# Side chain substitutions in a minibinder for a plant protein kinase

A tryptophan on a strand of the target, a non-specific serine/threonine protein kinase from a flowering plant (Magnoliopsida), is the landmark of this binding site. The site also includes a hydrophobic strand that leads into a proline-containing loop. The binder is a 76-residue miniprotein. All structures and binding effects described here are computed predictions rather than measurements.

Target sequence: MGASGVSFPGASEMPPALPDILPSRGLHSLAPRQPRWEQGPVAAAAAGNRADTCISEIGDASIAGMCFCPVIQTATSDFSKENLLGEGGFGHVYKGQLNGGQLIAAKLRKEASFEGYTEFFTEMQVFRFARHRNIVGLLGYCCEETHNILVYEYICNNSLEWHLFDQSANLLEWNKRHASAIGIAKGMRFLHEECRAGPIIHLDLQPSNVLLTHDFVPMLGDFGFAKWKACKVSSETMILGPSGYLAPEHAEHGIASVKTDVFAFGILLFQLISGRKVLEEHGRWCTHILQWAEPLVETLALNILVDDRVKDTHDSYGLYHLAKAAYLCVRTNPEQRPSMGEVVRLIEVENENIQDLSQLFIPHFTN

Starting binder sequence: MSDEPPLVYRLPIARYPRMAESFEQNPLDFYYFLLSFLLRDERFKALQARRGPGGLFIVSPRRDGDDLVFVVRPAR

Predicted complex (target, then binder):
């Protein structure tokens, strides 16, 4: 980030052409931009130059749509505590509202660390190319000498993790779990197989990085760890992913690929099916969800696998196909895991074509 | 973060026989035992909290006589 961008707006080299991104410049003669992520008419009325004010482009032209920090400071009431949505190792996320009513989430990074710069730049570059209905939209960004801000559309209905595990959350019903699985898989398929800059490997797929809209549409986010290439680490070390989503080949050999994401998706599917956390305590030890779930799928004990809270309302056909997908996604050999496109086809299937799916069988239940 | 000194652990095999057995015979089981151990350790929990939930760590496990020894540091 910003290093060759010492030419970026460090001291006095702010982009003085930022007036072009202000929505009140009298651009009424230009065709209004379609609301891309909002359903409300208020945003449409005020959105004449919204793409020009908050959306950045990366390409042969200079980045258009760089936001001035004062615009974001105003939108968040100067990063007030009342607007704080969350904190993490990367910084703080604040809710804000632009002129015209557009709600935003501003991710403010307070300190310049090597990891912070790397994550910020990576995330910004991913969002240059990753526009999809199941991926959180980046509206713009702001670079200053001591502060970096990424500006996202505000997604109002909390994370999938909140819906699965927070005691204040209403039960996430089976149909919404199934639809979430499909939407997440489509977002991942886009990153892996359809994105022009791709394949993009997310590397941090987990329920806390999936936000839900008010209609329960899943939105993938948090691309700070994303990569475009497999990486490899020497043989005497092991990589540990303490959240529990790390694929075996990544842990043992440092190999990250699109199949690494497929493994994490399989873990997430088991969570959607069962309502269980990845790690559950048993006295001195934690049991990983895969150790618990895999034998249940192998013996077709799906009535035990499914979350008791949805057992009377779940679709047995859907449960079978989600469980099958989860099982295939967590094969130890990454080459045996399906692509995310194949996963989408498996889990989106209607009842009348069940014979076509029998060839995606769960491997041997010998012994 | 990357400035943190590595965490060093020495676990008597007699107290951790399943982890020690898996270290030699089943890398995936060893990984889950190691994960389970570290997630309950207060020093590692503090390191993880500073790194964030998606952070990765490098672990260098080795058998040293009657002990399992491993060094944990954030990945770069």
């Amino acid at each position: 980030m910003g290093a060759s961008g010492v030419s970026f707006p460090g001291a006095s080299e702010m982009p003085p052409a930022l007036p072009d991104i202000l929505p009140s410049r009298g651009l009424h003669s230009l065709a209004p931009r379609q609301p891309r992520w909002e359903q409300g008419p208020v945003a449409a009325a005020a959105a004449g130059n919204r793409a020009d004010t908050c959306i950045s482009e990366i390409g042969d032209a200079s980045i258009a749509g760089m936001c001035f920090c004062p615009v974001i400071q105003t939108a968040t009431s100067d990063f007030s505590k009342e607007n704080l949505l969350g904190e993490g190792g990367f910084g703080h996320v604040y809710k804000g509202q632009l002129n015209g009513g557009q709600l935003i989430a501003a991710k403010l990074r307070k300190e310049a660390s090597f990891e912070g710069y790397t994550e910020f730049f990576t995330e910004m570059q991913v969002f240059r190319f990753a526009r999809h209905r199941n991926i959180v939209g980046l509206l713009g960004y702001c670079c200053e000498e001591t502060h970096n801000i990424l500006v996202y559309e505000y997604i109002c209905n909390n994370s999938l993790e909140w819906h699965l595990f927070d005691q204040s959350a209403n039960l996430l019903e089976w149909n919404k779990r199934h639809a979430s699985a499909i939407g997440i898989a489509k977002g991942m398929r886009f990153l892996h197989e359809e994105c022009r800059a791709g394949p993009i490997i997310h590397l941090d797929l987990q329920p806390s990085n999936v936000l839900l809209t008010h209609d329960f549409v899943p939105m993938l986010g948090d691309f700070g760890f994303a990569k475009w290439k497999a990486c490899k680490v020497s043989s005497e070390t092991m990589i540990l992913g303490p959240s529990g989503y790390l694929a075996p080949e990544h842990a043992e050999h440092g190999i990250a690929s699109v199949k690494t994401d497929v493994f994490a998706f399989g873990i997430l599917l088991f969570q959607l099916i069962s309502g269980r956390k990845v790690l559950e305590e048993h006295g001195r030890w934690c049991t990983h969800i895969l150790q618990w779930a895999e034998p249940l799928v192998e013996t077709l004990a799906l009535n035990i696998l499914v979350d008791d809270r949805v057992k009377d309302t779940h679709d047995s056909y859907g449960l079978y196909h989600l469980a099958k997908a989860a099982y295939l996604c967590v094969r130890t050999n990454p080459e045996q895991r399906p692509s995310m496109g194949e996963v989408v086809r498996l889990i989106e299937v209607e009842n009348e074509n069940i014979q076509d799916l029998s060839q995606l069988f769960i491997p041997h239940f010998t012994n | 973060m990357s400035d943190e000194p590595p965490l060093v652990y020495r676990l008597p095999i007699a107290r951790y026989p399943r982890m020690a057995e898996s270290f030699e015979q089943n890398p995936l089981d060893f990984y889950y035992f190691l994960l389970s151990f570290l997630l309950r350790d207060e020093r590692f929990k503090a390191l993880q909290a500073r790194r964030g939930p998606g952070g990765l760590f490098i672990v260098s496990p080795r058998r040293d006589g009657d002990d399992l020894v491993f060094v944990v540091r954030p990945a770069r």

In the starting model, the binder's second helix lies across the site, reaching from that tryptophan, target W285, to target M238 and L240. The binder's second strand pairs with the backbone of those last two residues. Each design below is made from, and compared with, the best one so far, called the reference. Substitutions are always in the binder, and target residues are marked as such.

1. Does R15E/G55R weaken binding? No, it is predicted to strengthen it. Binder R15, in a loop, sits near the like charge of target R284, whereas E15 makes no lasting contact. In another loop, G55 only grazes target L240 and P242, but R55 lies against target E115 and F225 and forms a salt bridge with target E119. Relief of repulsion, the new salt bridge or both could explain the gain. This design becomes the reference.

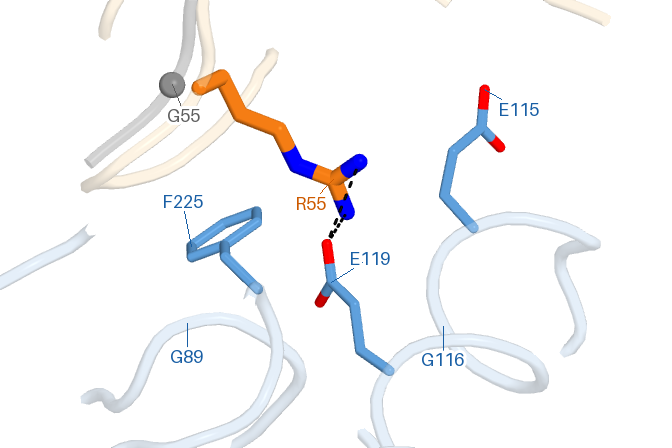
G55R among target E115, E119 and F225, with the old side chain in gray, the new one in orange and target residues in blue. These views use one predicted model apiece and draw its polar contacts as dashes; the text counts only contacts that most of the models share.

2. Does D29L/Y31F help or hurt? It hurts predicted binding badly. Both positions are in the second helix, where D29 has no steady partner on the target. Y31 nestles against target M238, L240 and A251 and hydrogen bonds to the backbone of target G241. Phenylalanine lacks the hydroxyl for that bond, but the variant cannot be placed reliably on the target, and neither substitution can be blamed alone. The reference stands.

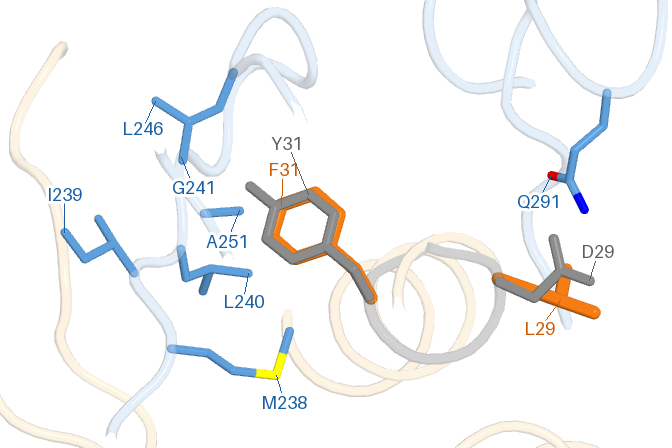
D29L/Y31F, shown with target M238, L240, G241, A251 and Q291.

3. What happens to binding in the Y16F/G54K variant? It is predicted to stay put. Neither aromatic side chain at loop position 16 holds a steady contact in this comparison. G54 only brushes target D204 and F225, while K54 forms salt bridges with target D204 and D222, hydrogen bonds to target N209 and rests on target F225. Binder R55 meanwhile loses its own contact with that ring, which may offset the additions. Neither substitution is kept.

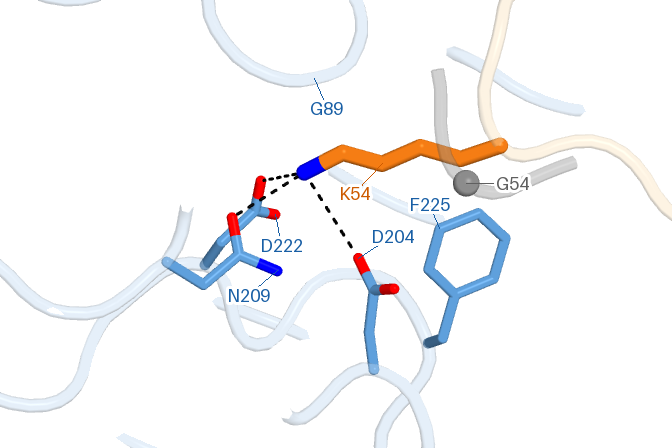
G54K, shown with target D204, N209, D222 and F225.

4. Does L28Y/L35M weaken the interaction between the binder and the target? Yes, the modelled interaction is far weaker. In the reference's second helix, L28 touches target P248, and L35 fits against target L240, P242 and L279. The variant has no dependable bound arrangement to inspect. A bulky tyrosine or a more flexible methionine may fit these hydrophobic surfaces less well than leucine, but their effects are not separated. The reference is unchanged.

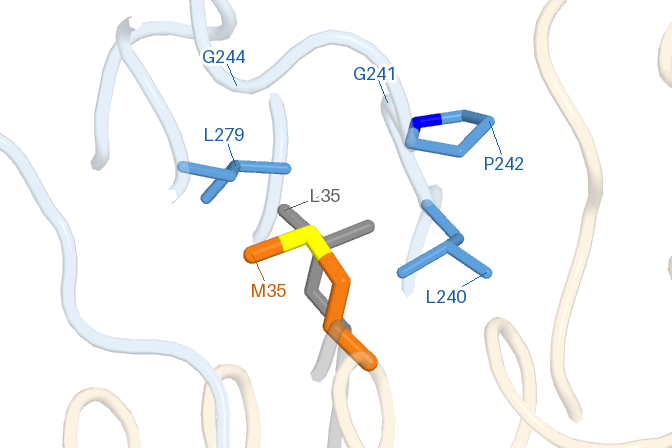
L35M, shown with target L240, P242 and L279.

5. Does Q48W weaken binding? No, the prediction is that it strengthens it. Q48, in the third helix, contacts target P242, and W48 covers both target P242 and S243. A broad aromatic ring is a good partner for proline, which plausibly contributes. Elsewhere, the backbone of binder P53 gains a hydrogen bond to target S243 and binder S36 gains contact with target W285, while binder L39 leaves target P242. Q48W joins the reference.

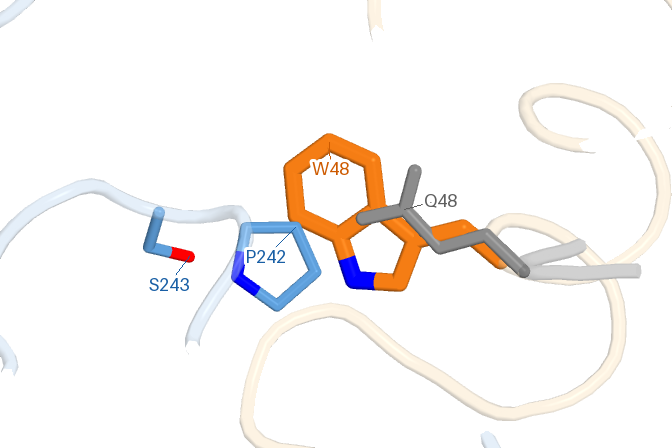
Q48W, shown with target P242 and S243.

6. Does S36W/G54M help or hurt? It hurts, by a large predicted margin. S36, in the second helix, sits against target W285 and C286 and hydrogen bonds to the latter's backbone. Loop residue G54 has only glancing contact with target D204 and F225. No trustworthy complex emerges for the variant. Tryptophan may be too large for the serine's place, although a cost from methionine cannot be excluded. Both substitutions are dropped.

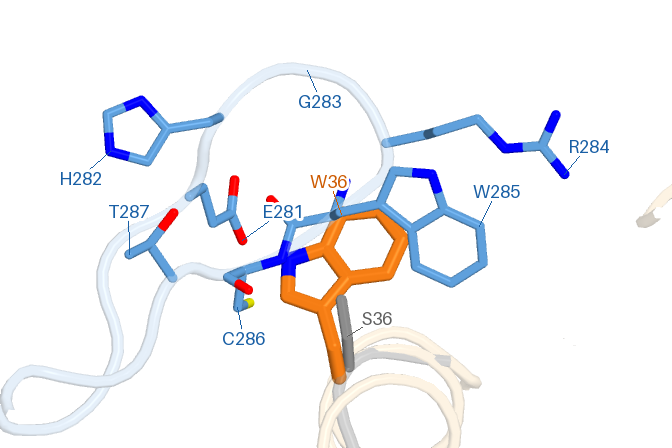
S36W laid onto the reference's pose, with target E281, R284, W285 and C286.

7. What happens to binding in the L56W/V59I variant? It is expected to fall steeply. Loop residue L56 contacts target I239, and W56 adds target L203 and H250. In the second strand, I59 keeps valine's backbone pairing with target M238 and adds packing against target M238 and L240. Binder Y32 also gains target L290, while the bond from binder P53 to target S243 disappears. These mostly added contacts do not explain so large a loss. The reference stays.

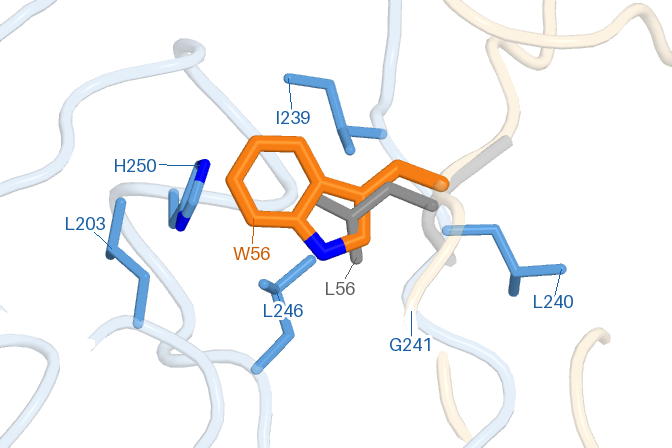
L56W, shown with target L203, I239 and H250.

8. Does S36W/G54Y weaken the interaction between the binder and the target? Yes, it greatly weakens the computed interaction. The serine that bonds to the backbone of target C286 is again replaced, and again the binder's placement is uncertain. Since position 54 tolerates lysine in design 3, suspicion falls on the shared S36W, though it has not been tested alone. Nothing is carried forward.

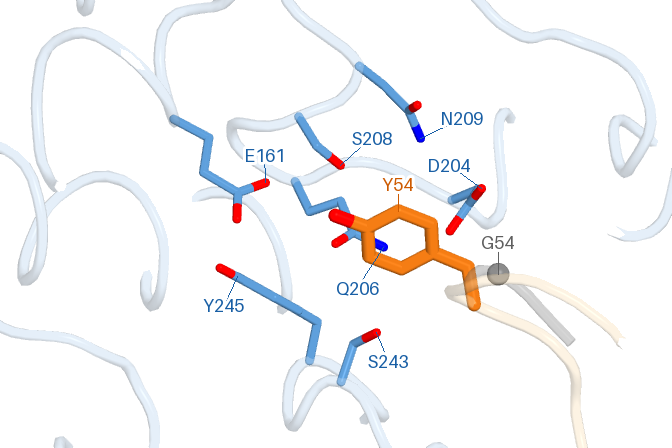
G54Y laid onto the reference's pose, with target D204, Q206, N209 and S243.

9. Does Y31I weaken binding? Yes, it does, and the predicted loss is large. In the reference, Y31 lies among target M238, L240, L246 and A251 and hydrogen bonds to the backbone of target G241. Isoleucine is shorter and has no hydroxyl, so it probably fills this spot less well, but the model is too uncertain to show its contacts. The reference keeps tyrosine.

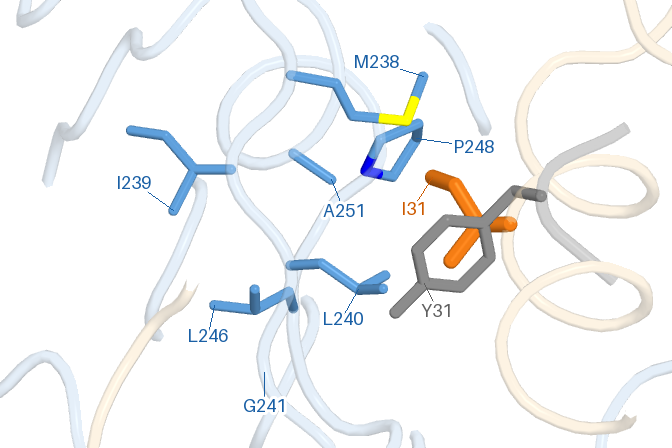
Y31I, shown with target M238, L240, G241, L246 and A251.

10. Does Y31I/W48N help or hurt? It hurts predicted binding. I31 still touches target M238 and A251, but loses target L240, L246 and the bond to target G241. N48 retains target P242 without reaching target S243, to which binder P53 also loses its bond. Binder V59 gains contact with target L240. The thinner interface fits a decline, but does not explain why it is milder than with Y31I alone. The reference holds.

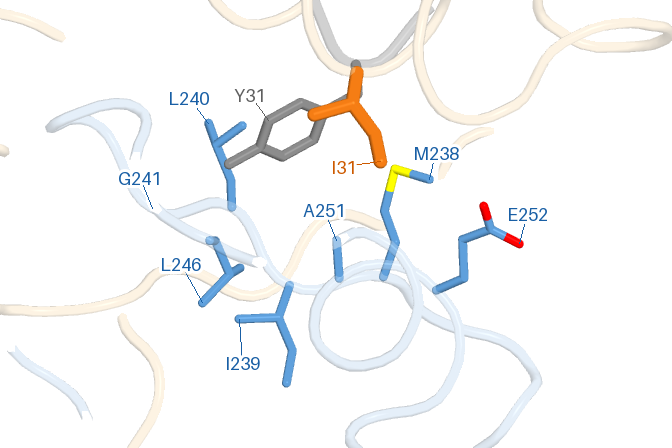
Y31I, shown with target M238, L240, G241, A251 and E252.

11. What happens to binding in the R18E/L28M variant? It is predicted to go up. R18, in the first helix, has no stable contact, while E18 lightly touches target R284 and W285. L28 only skims target E252 in the current reference, whereas M28 settles against target P248 and E252. The backbone of binder E15 also gains a hydrogen bond to target R284. Better charge matching and methionine's longer, flexible reach may each contribute. This design becomes the reference.

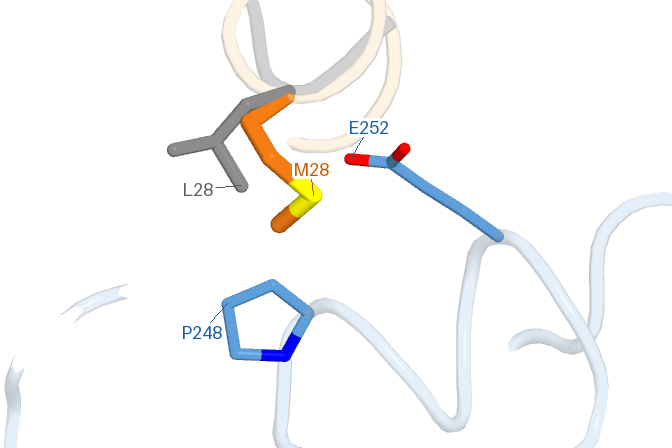
L28M, shown with target P248 and E252.

12. Does W48Q/F57Y weaken the interaction between the binder and the target? No, the modelled interaction is essentially unaffected. Q48 keeps target P242 but gives up target S243, as does binder P53. In the second strand, Y57 preserves phenylalanine's backbone bond to target L240 and its packing against target L240 and P242. Binder R55 gains a salt bridge with target E115, which may compensate for losing the tryptophan. The reference is retained.

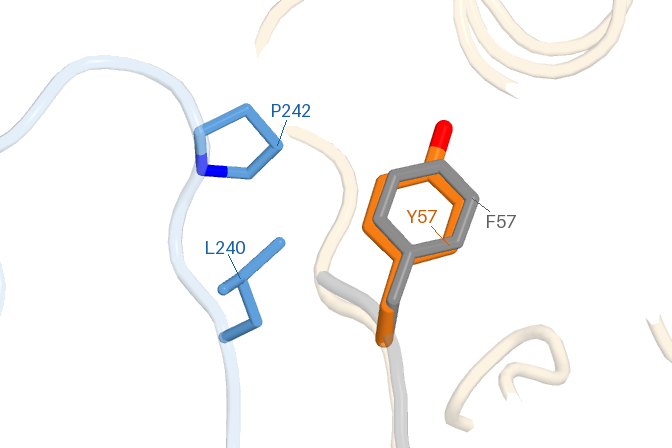
F57Y from the double substitution, shown with target L240 and P242.

13. Does F57Y alone weaken binding? No, predicted binding looks unaffected. Y57 keeps the backbone bond to target L240 and the contact with target P242, although its packing against target L240 lapses, as does the bond from binder P53 to target S243. Either ring seems acceptable here. Comparison with design 12 also suggests that W48 offers little over glutamine in this background. F57Y is not adopted.

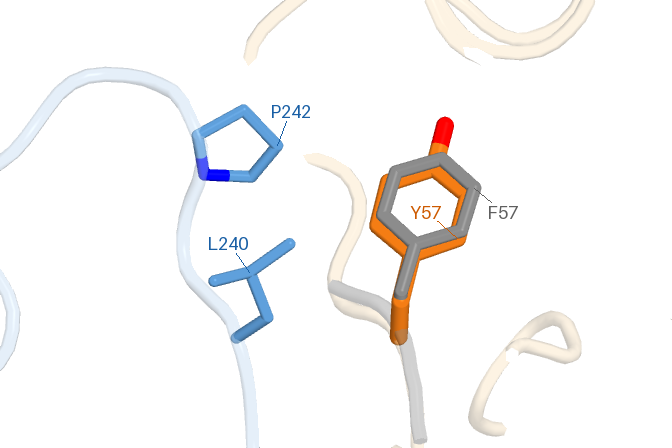
F57Y alone, shown with target L240 and P242.

14. Does Y31I/I58R help or hurt? Neither, according to the prediction. Of tyrosine's partners, I31 keeps only target M238. In the second strand, I58 rests on target T237, while R58 instead hydrogen bonds to the backbone of target S234. Binder E18, L56 and V59 gain contacts with target W285, L246 and L240, respectively, and binder M28 and F44 lose target E252 and L240. R58 or the newer reference may cushion the loss of tyrosine, but the two cannot be told apart. The reference remains.

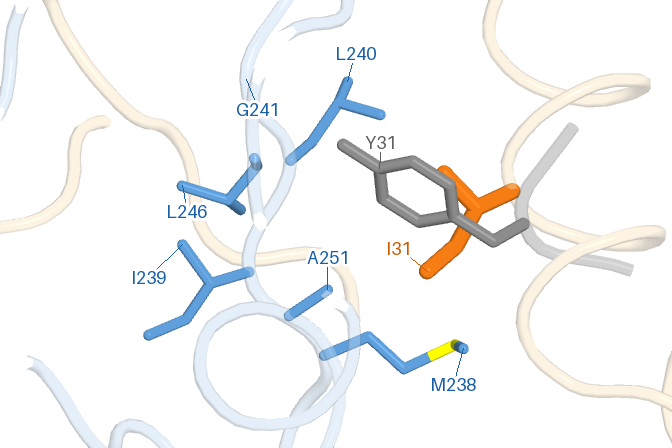
Y31I, shown with target M238, I239, L240, G241 and A251.

The best design overall is design 11, which carries R15E/R18E/L28M/Q48W/G55R. It is predicted to bind far better than the start, and its interface is modelled with confidence.

Final binder sequence: MSDEPPLVYRLPIAEYPEMAESFEQNPMDFYYFLLSFLLRDERFKALWARRGPGRLFIVSPRRDGDDLVFVVRPAR

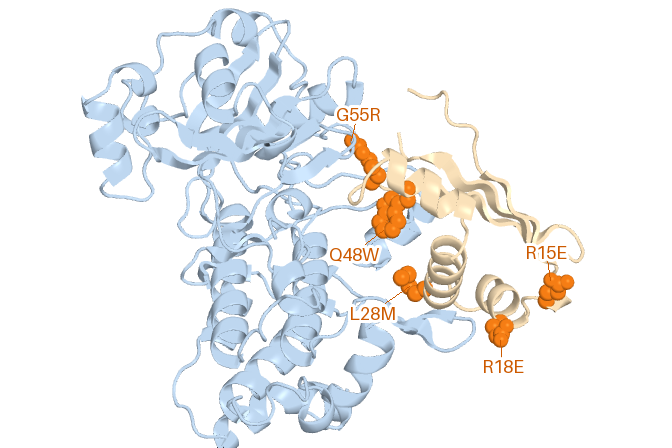
The final complex, with the target in pale blue, the binder in pale orange and side chains that differ from the start as orange spheres.

The predictions favor a binder that covers the hydrophobic stretch formed by target M238, L240 and P242. Binder Y31, L35, F44 and F57 supply much of that cover, and the backbones of F57 and V59 pair with the target strand. Tyrosine is the safest choice at position 31, where it combines packing with a hydrogen bond, although isoleucine is tolerated in one combination. Position 57 accepts phenylalanine or tyrosine. Tryptophan at 48, over target P242 and S243, is the only gain traced to a single substitution, and its advantage appears to depend on the background.

Around this core, the models favor complementary charge. Binder R55 pairs with target E119 and binder R40 with target E281, while glutamates replace arginines at 15 and 18, near target R284. Methionine at 28 reaches target P248 and E252. The gains involving positions 15, 18, 28 and 55 all come from paired substitutions, so individual credit is uncertain. Target W285 is surrounded by binder Y16, M19, F33, R40 and the small, hydrogen-bonding S36.

The predictions argue against designs containing S36W, against Y31I on its own, and against the pairs D29L/Y31F, L28Y/L35M and L56W/V59I. Added contacts alone are a poor guide, since the designs carrying K54 or W56 touch more of the target without improving predicted binding.